The target is plasmid stabilization system protein ParE from unclassified Parabacteroides, possibly a single domain of it.

Target sequence: MARRIVWTQNANLTLKDTLLYFRKRNGNNKYSRQLYDKFNEILLLVAQSPTIGGQTEIDNVRYIIPHPDYMIFYQYDTRKITVLTLWDCRQDPNRLKTKNS

Starting antibody Fv, numbered sequentially along each chain: VH: DVQLQESGPSLVKPSQTLSLTCSVTGDSVSGGLWSWIRKFPGNRLEYMGYVFLFGIKYYNPSLKSRISITRDTSKNQYYLDLNSVTTEDTATYYCANRSLSYWGQGTLVTVSA VL: DIVLTQSPATLSVTPGNSVSLSCRASQSVYQALHWYQQKSHESPRLLIKYADELNSGIPSRFRGRGRGTRFRLSINSVETEDFGMYFCQQWFFQKFTFGGGTKLEIK

Modelled complex:
């Protein structure tokens, strides 16, 4: 049975901001929908086989590259995949870092 | 505007270590994912590996334990070390960013006695 | 390893005509397939990312499509600047590989 996919609050906000950026830039939702569908497709694969992602130094934390410009870091257990971070390789790294409190 | 520049020897003897430097401007090597690729005579490309955040590295299994990719954030550089080279390692070596959208100009390295 | 097979190895075309280049993967890479152009004495240039996304600055005469194991790069009305090598590349399963290339040359 495939694991549930859960997004942390911070990762979900980052996803929302990313999709909104392209909606505003392009004046429509076409690219945002395509990007979301690509993320969703690969995450469904990860839910079935979480070791498909690359290893990190933190046990049970892995990463995938769902798109040339994005990386996703996730954690997993027997029941779920938790998306920890959506990383945009082209944007300011400080935009993806959580501010204190 | 990201720029990458390879530097290092153009001639290396068999059994020695090939060492190359990629100097990056317009972005920080401490962030992102930084790659090495090579092009053999006959125009075949081979992805060699990358270095990334949190000590994450990937090496092409075809290079086994011969390859090492490291970085020095104070110099904004990252490096390729390829041990025990043979004439089969003669190629043009490129550094590139994660999306392979920015590449260096390439440096030809010839391995011969 | 995932093997990418490009065909044809060489494609001769008269400028103004349209062409289609193939890349076949030995197993599904979904849409994690990219296309590069390399002209003589130049570094590779990213044309198409993730099967069908045109990279910034690339002319609209280039079009990518495909999913799974079968991918195509189309060039509508080839211009003289388009001659050179074309490579497909994938990174699925963190195993980054390139295809063998297709040489596009003037007929």
């Amino acid at each position: 049975m495939a694991r549930r996919i859960v997004w942390t609050q911070n990762a979900n906000l980052t996803l929302k901001d990313t999709l909104l950026y392209f909606r505003k830039r392009n004046g429509n939702n076409k690219y945002s929908r395509q990007l979301y569908d690509k993320f969703n497709e690969i995450l469904l694969l990860v839910a079935q086989s979480p070791t498909i992602g690359g290893q990190t130094e933190i046990d049970n934390v892995r990463y995938i590259i769902p798109h040339p410009d994005y990386m996703i870091f996730y954690q997993y257990d027997t029941r779920k995949i938790t998306v920890l971070t959506l990383w945009d390789c082209r944007q300011d790294p400080n935009r993806l870092k959580t501010k204190n409190s | 505007d990201v720029q990458l520049q390879e530097s290092g020897p153009s001639l290396v003897k068999p059994s020695q270590t090939l060492s190359l430097t990629c100097s990056v401007t317009g972005d920080s090597v401490s962030g992102g994912l930084w790659s090495w690729i090579r092009k053999f005579p006959g125009n075949r490309l081979e992805y060699m590996g990358y270095v990334f955040l949190f000590g994450i590295k990937y090496y092409n299994p075809s290079l086994k334990s011969r390859i090492s990719i490291t970085r020095d954030t104070s110099k904004n550089q990252y490096y390729l070390d390829l041990n025990s080279v043979t004439t089969e390692d003669t190629a043009t070596y490129y550094c590139a960013n994660r999306s392979l959208s920015y590449w260096g100009q390439g440096t030809l390295v010839t391995v011969s006695a | 390893d995932i093997v990418l097979t490009q065909s044809p190895a060489t494609l001769s075309v008269t400028p103004g005509n349209s062409v289609s280049l193939s890349c076949r993967a030995s197993q599904s890479v979904y849409q994690a397939l990219h296309w590069y152009q390399q002209k003589s004495h130049e570094s590779p240039r990213l044309l198409i990312k993730y099967a069908d996304e045109l990279n910034s600055g690339i002319p609209s005469r280039f079009r990518g499509r495909g999913r799974g194991t079968r991918f195509r790069l189309s060039i509508n009305s080839v211009e003289t600047e388009d001659f050179g090598m074309y490579f497909c590349q994938q990174w699925f399963f963190q195993k980054f590989t390139f295809g063998g290339g297709t040489k596009l040359e003037i007929k």

All structures and outcomes here are computed, so each verdict reflects a modelled interface rather than an experiment.

The first candidate combines light-chain Y30F and F92L, and predicted affinity is essentially unchanged. In CDR-L1, F30 keeps the tyrosine's contacts with target helix residues E41 and L45 and adds I42. In CDR-L3, the smaller L92 retains target I42 but loses L45. The changes may offset each other, and the starting design remains the incumbent.

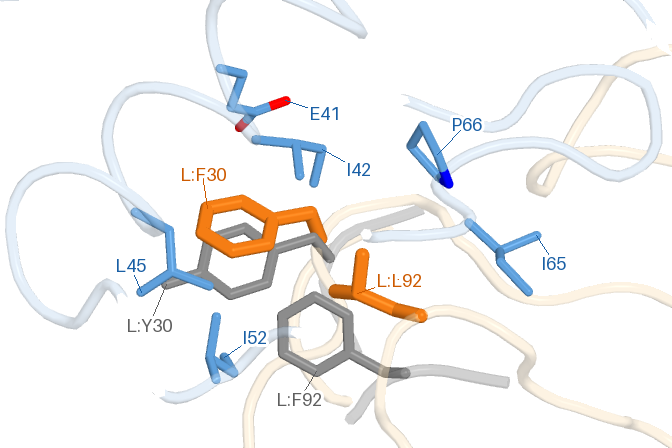
Light-chain Y30F and F92L near target E41, I42 and L45, with old side chains gray, new ones orange and target residues blue. Each close-up shows one of several predicted models, with close polar atoms joined by dashes; only those that persist from model to model count as bonds in the text.

Heavy-chain F52L with light-chain Q94Y is predicted to improve binding. In CDR-L3, Q94 reaches only target G54, whereas Y94 lies against G53, G54, Y63 and I65, a surface that plausibly suits a flat ring. In CDR-H2, L52 keeps target M71 and exchanges F73 for Y63. Light-chain F93 also gains a backbone hydrogen bond with target I65, although light-chain K49 loses its salt bridge to target D69. The mutations' shares cannot be separated, and both enter the incumbent.

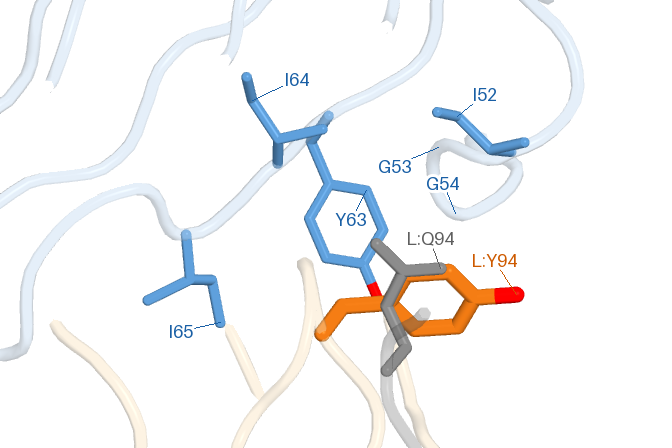
Light-chain Q94Y beside target G53, G54, Y63 and I65.

Light-chain A32R alone is predicted to boost binding. The CDR-L1 alanine has no stable contact. Arginine forms a salt bridge with target E41, hydrogen-bonds to the backbone of K38 and P66, and rests against I42. Its length and charged, hydrogen-donating tip appear to let it engage the helix and a neighboring loop at once. R32 is carried forward.

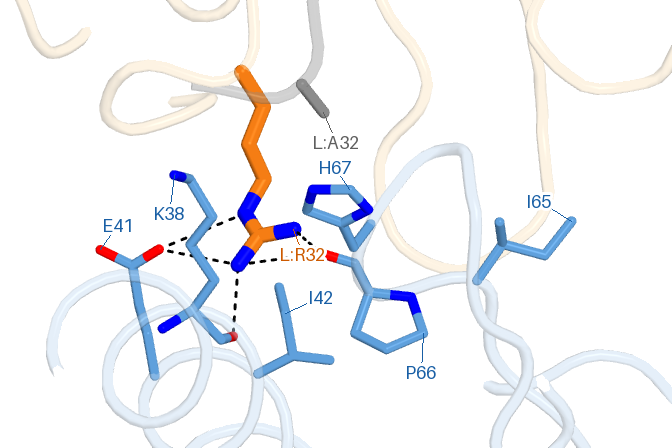
Light-chain A32R among target K38, E41, I42 and P66.

A candidate bearing heavy-chain Y50V and S99Y and light-chain R32Y ranks lower than the incumbent. In CDR-H2, V50 cannot make the tyrosine's hydrogen bond to target Y63. Light-chain Y32 preserves only the bond to the target K38 backbone, giving up the salt bridge. These losses seem to outweigh the gains in CDR-H3, where S99 only grazes target P68 but Y99 contacts it and hydrogen-bonds to D69.

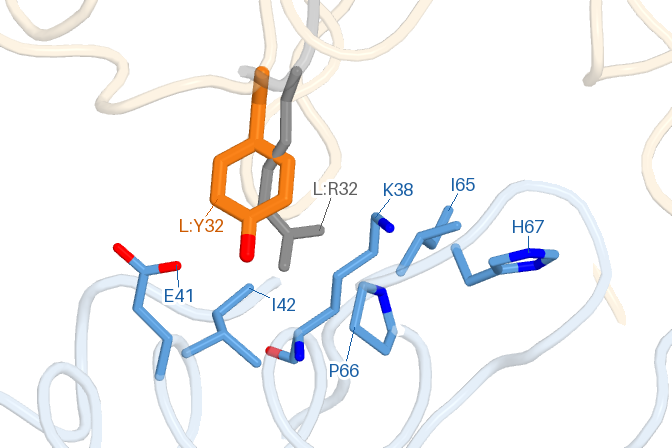
Light-chain R32Y with target K38, E41, I42 and P66.

With heavy-chain Y50D and light-chain R32Q and Y94N, predicted affinity is much lower. The model cannot place this antibody reliably, so its new contacts are unknown. The replaced residues supplied the hydrogen bond to target Y63, the salt bridge to E41 and the ring over G53 and G54. Losing all three together may leave too little to anchor the complex.

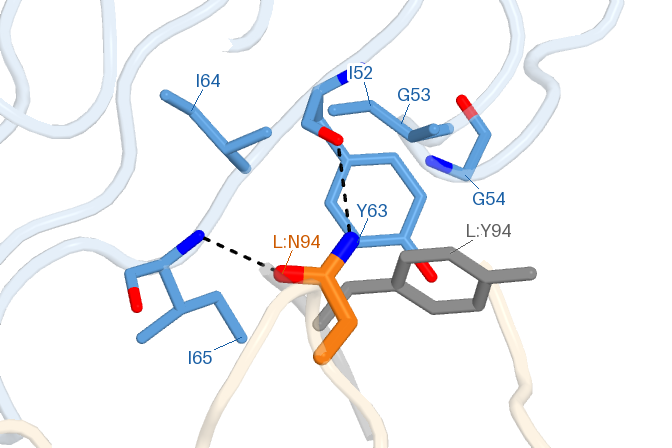
Light-chain Y94N near target G53, G54, Y63 and I65.

Heavy-chain G32R and I56M, together with light-chain Y30I, are predicted to impair binding. In CDR-H1, arginine turns marginal contact with target W87 and C89 into backbone hydrogen bonds with C89 and R90. However, M56 in CDR-H2 loses target T56 while keeping Y63 and F73, and light-chain I30 loses target L45. Heavy-chain L52 also parts from target Y63. Thinner packing may account for the decline, and the incumbent stands.

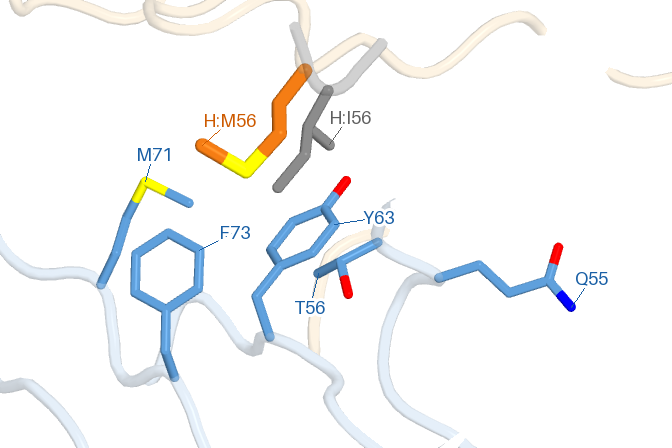
Heavy-chain I56M beside target T56, Y63 and F73.

Combining heavy-chain G32S and Y50H with light-chain Y30F leaves the ranking about level. S32, like glycine, only skims target C89, and F30 again adds target I42. H50 preserves the hydrogen bond to target Y63, suggesting that another polar ring can stand in for tyrosine. None of these mutations is retained.

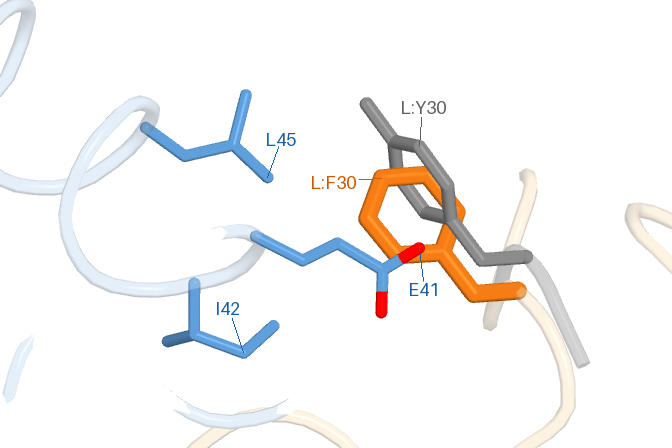
Light-chain Y30F against target E41, I42 and L45.

The candidate with heavy-chain Y50I and L53S and light-chain F96W is predicted to bind far more weakly. I50 forfeits the hydrogen bond to target Y63, and W96 in CDR-L3 loses the phenylalanine's contact with target I65, perhaps because the larger ring fits poorly. In CDR-H2, S53 stays against target W87 and hydrogen-bonds to it, but offers less nonpolar surface than leucine. No single mutation can be assigned the loss.

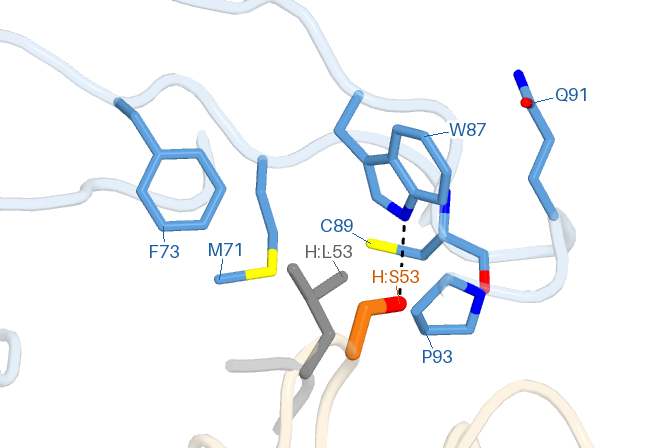
Heavy-chain L53S near target W87, C89 and P93.

Heavy-chain G31R, accompanied by light-chain Y30F and F92L, gives higher predicted affinity. Where the CDR-H1 glycine has no lasting contact, arginine extends along target loop residues R90, Q91 and D92. Nearby, heavy-chain L53 gains target P93 and heavy-chain F54 gains target L96. F30 adds target I42, while L92 loses L45 and only brushes I42. The light-chain pair was neutral in the starting design, which points to R31, although the background has since changed. All three join the incumbent.

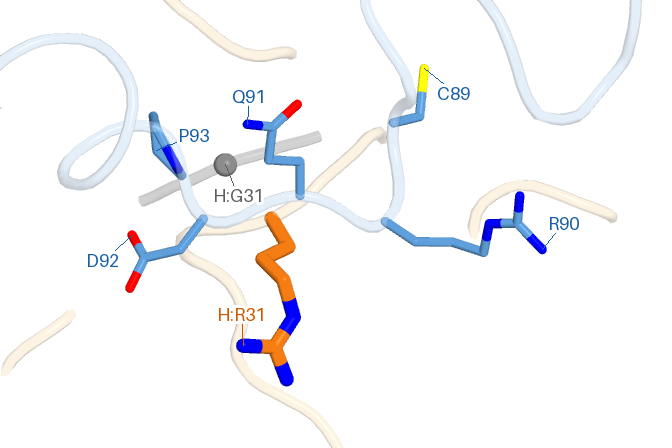
Heavy-chain G31R along target R90, Q91 and D92.

Pairing heavy-chain L53M with light-chain F93D is predicted to diminish binding sharply. M53 keeps target W87 and P93 and adds C89. By contrast, D93 loses the phenylalanine's packing with target I42, L45 and I52, along with the backbone hydrogen bond to I65, leaving only a faint contact with I52. A carboxylate facing this hydrophobic patch is the likelier cause.

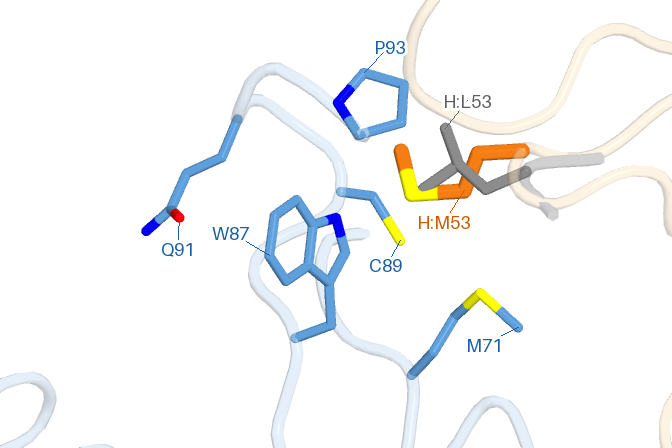
Heavy-chain L53M beside target W87, C89 and P93.

Heavy-chain G32Y, L52Y and F54E together rank far lower. Y32 keeps the glycine's backbone hydrogen bond with target C89 and adds packing against C89 and R90. Y52 trades target Y63 for W87 and P93. In CDR-H2, E54 abandons target F73, W87 and L96 and sits close to E57. Replacing hydrophobic contact with charge repulsion probably contributes to the drop.

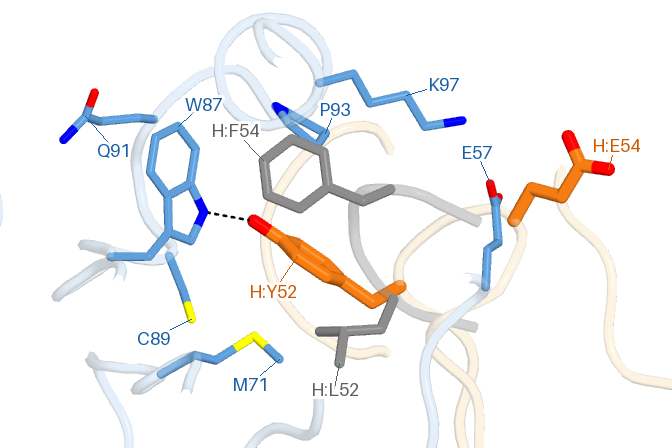
Heavy-chain L52Y and F54E with target E57, M71, W87 and P93.

Predicted affinity is lower with heavy-chain R31W and F54V. W31 covers the same target loop as arginine, adding P93 and a hydrogen bond to the R90 backbone. V54, however, loses target F73, W87 and L96. Valine is apparently too short for this site, though removing the positive charge near target D92 may also matter.

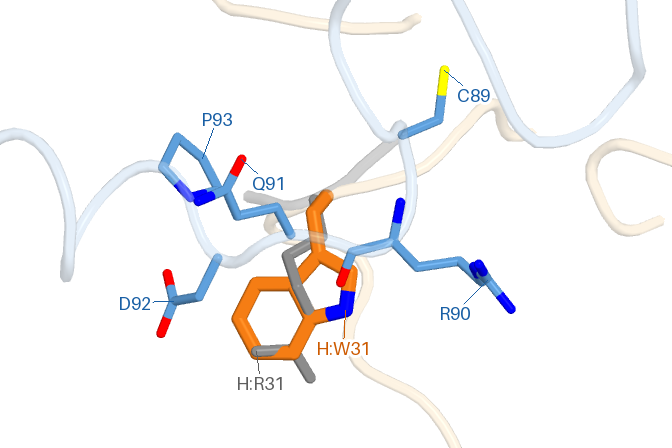
Heavy-chain R31W along target R90, Q91, D92 and P93.

The combination of heavy-chain L53A with light-chain R32Y and W91F is predicted to impair binding. A53 no longer reaches target W87 or P93. Y32 still contacts target K38, I42 and P66 but lacks the E41 salt bridge and the hydrogen bond to P66. In CDR-L3, F91 shifts from target H67 and P68 to P66. Heavy-chain R98 also loses its salt bridge to target D69, and new backbone hydrogen bonds elsewhere do not appear to compensate.

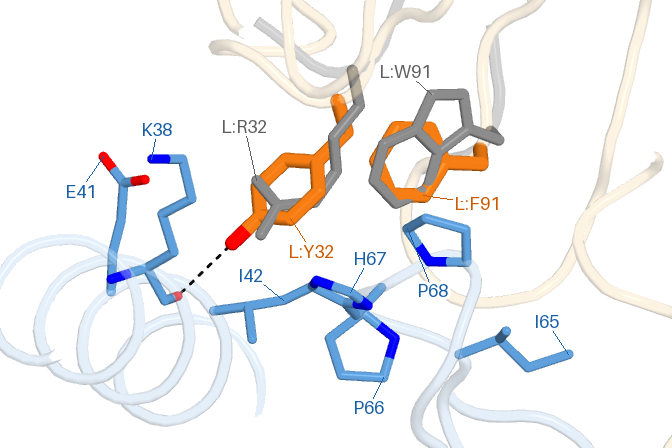
Light-chain R32Y and W91F near target K38, E41, P66, H67 and P68.

Reverting two positions through heavy-chain R31G and light-chain R32A makes predicted affinity much lower. G31 makes only glancing contact with the target loop, and A32 loses all of the arginine's interactions. The heavy-chain G32 bond to target C89 and the heavy-chain R98 salt bridge to target D69 also disappear. This supports the value of the two arginines without dividing it between them.

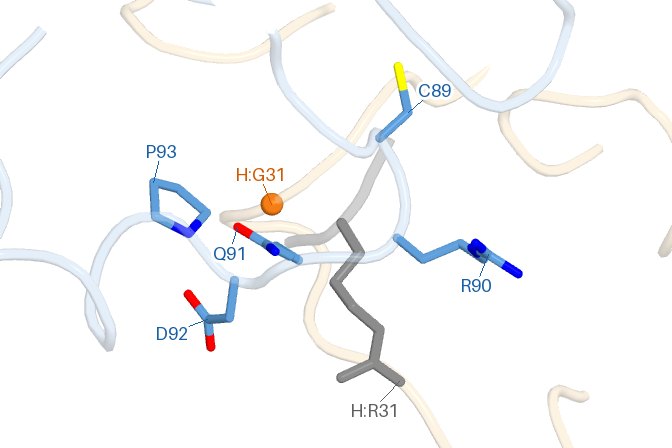
Heavy-chain R31G beside target R90, Q91, D92 and P93.

Heavy-chain L53F plus light-chain F93Y has no clear effect on predicted binding. F53 adds target M71 and L96, but its neighbor F54 loses target F73. Y93 loses target I42 while keeping L45, I52 and the backbone bond with I65. The larger side chains seem mainly to redistribute contacts, and the incumbent is unchanged.

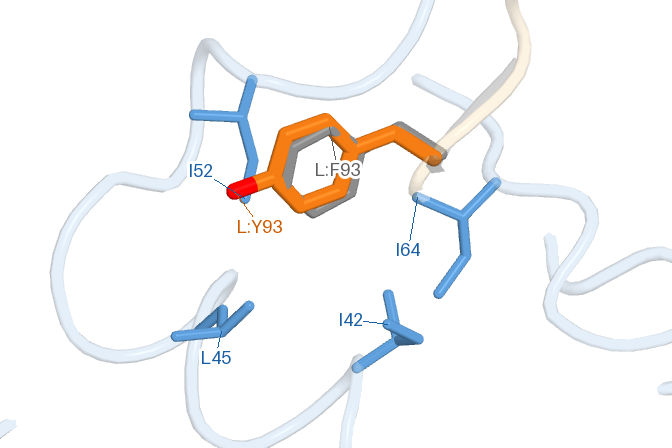
Light-chain F93Y against target I42, L45 and I52.

With heavy-chain K57M and light-chain F93L, the antibody is predicted to bind more tightly. Neither lysine nor methionine at this CDR-H2 position has a stable target contact. L93 keeps target I52 and the backbone bond with I65 but releases I42 and L45, while adjacent light-chain L92 picks up L45. The two leucines may fit the helix better together, but the contacts do not clearly explain the gain. Both mutations are carried forward.

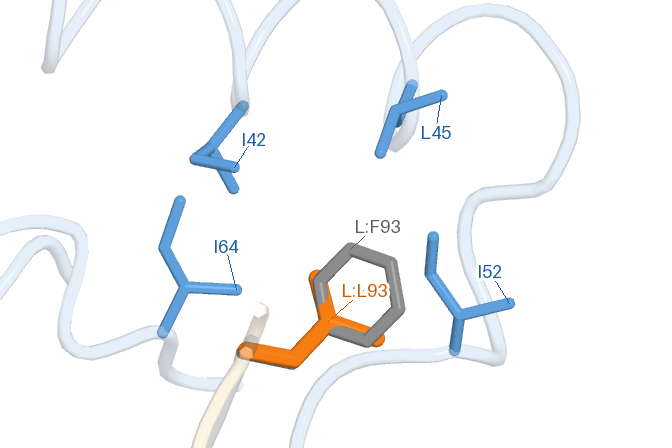
Light-chain F93L near target I42, L45 and I52.

A candidate carrying heavy-chain Y50F and F54G ranks lower. Without a hydroxyl, F50 cannot hydrogen-bond to target Y63 and only grazes it and I65. G54 has no side chain to cover target F73 and W87. Heavy-chain L52 also loses target Y63, and heavy-chain R31 loses a hydrogen bond to the target R90 backbone. Either mutation could contribute.

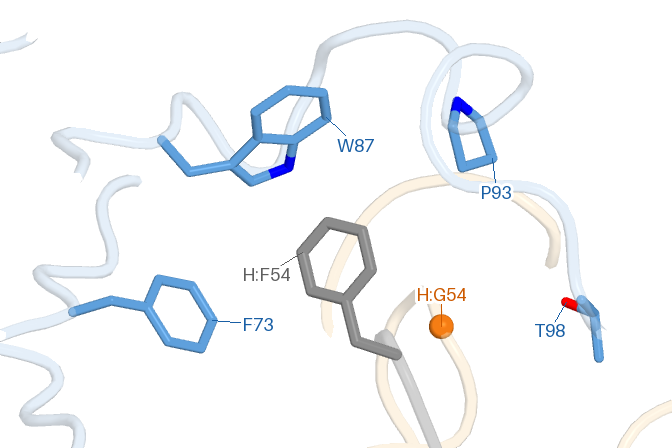
Heavy-chain F54G beside target F73 and W87.

Heavy-chain F54R with light-chain R32A is predicted to diminish binding greatly. R54 leaves target F73 and W87 and makes only slight contact with E57, so the opposite charge seems a poor substitute for aromatic packing. A32 again removes the interactions with target K38, E41, I42 and P66, and light-chain L92 loses target L45. The incumbent is retained.

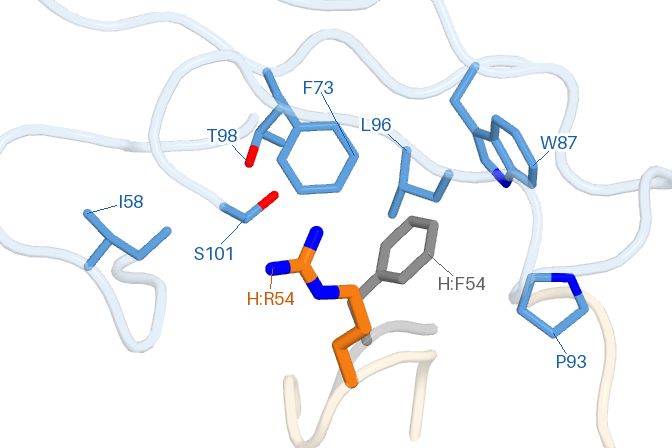
Heavy-chain F54R near target F73, W87 and P93.

The best design carries heavy-chain G31R, F52L and K57M and light-chain Y30F, A32R, F92L, F93L and Q94Y. It ranks far higher than the starting antibody, and its interface is modelled with confidence.

Its sequence: VH: DVQLQESGPSLVKPSQTLSLTCSVTGDSVSRGLWSWIRKFPGNRLEYMGYVLLFGIMYYNPSLKSRISITRDTSKNQYYLDLNSVTTEDTATYYCANRSLSYWGQGTLVTVSA VL: DIVLTQSPATLSVTPGNSVSLSCRASQSVFQRLHWYQQKSHESPRLLIKYADELNSGIPSRFRGRGRGTRFRLSINSVETEDFGMYFCQQWLLYKFTFGGGTKLEIK

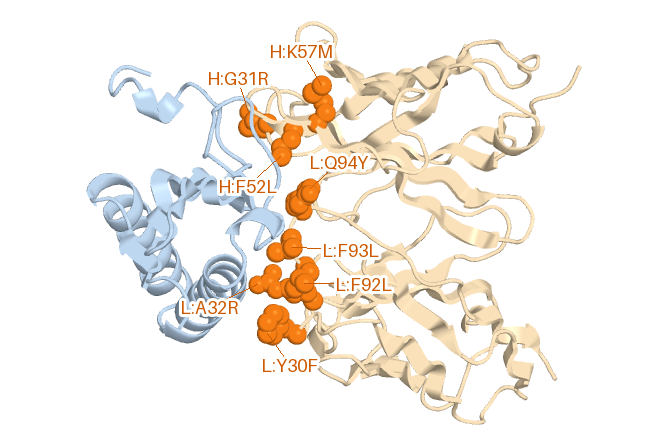
The whole final complex, with the target pale blue, the antibody pale orange and side chains that differ from the start as orange spheres.

Against this target, the predictions favor hydrophobic coverage secured by a few polar anchors. The best-supported anchor is arginine at light-chain 32, which pairs with target E41 and bonds to the K38 and P66 backbone. Nonpolar residues at light-chain 30, 92 and 93 cover target I42, L45 and I52. Tyrosine at light-chain 94 spans target G53, G54, Y63 and I65, and tryptophan at light-chain 91 lies against target I65 and P68.

On the heavy chain, the predictions favor a hydrogen-bonding ring at 50, tyrosine or histidine, facing target Y63. Hydrophobic residues at 52, 53 and 56, with phenylalanine at 54, cover target Y63, M71, F73, W87 and P93. Arginine at 31 follows the target loop from R90 to D92, and arginine at 98 pairs with target D69.

Changes to avoid are replacing light-chain R32, putting aspartate at light-chain 93, making heavy-chain 54 small or charged, and removing the hydrogen bond at heavy-chain 50. Each appears only in lower-ranking candidates, though always alongside other mutations, so its individual cost remains an inference.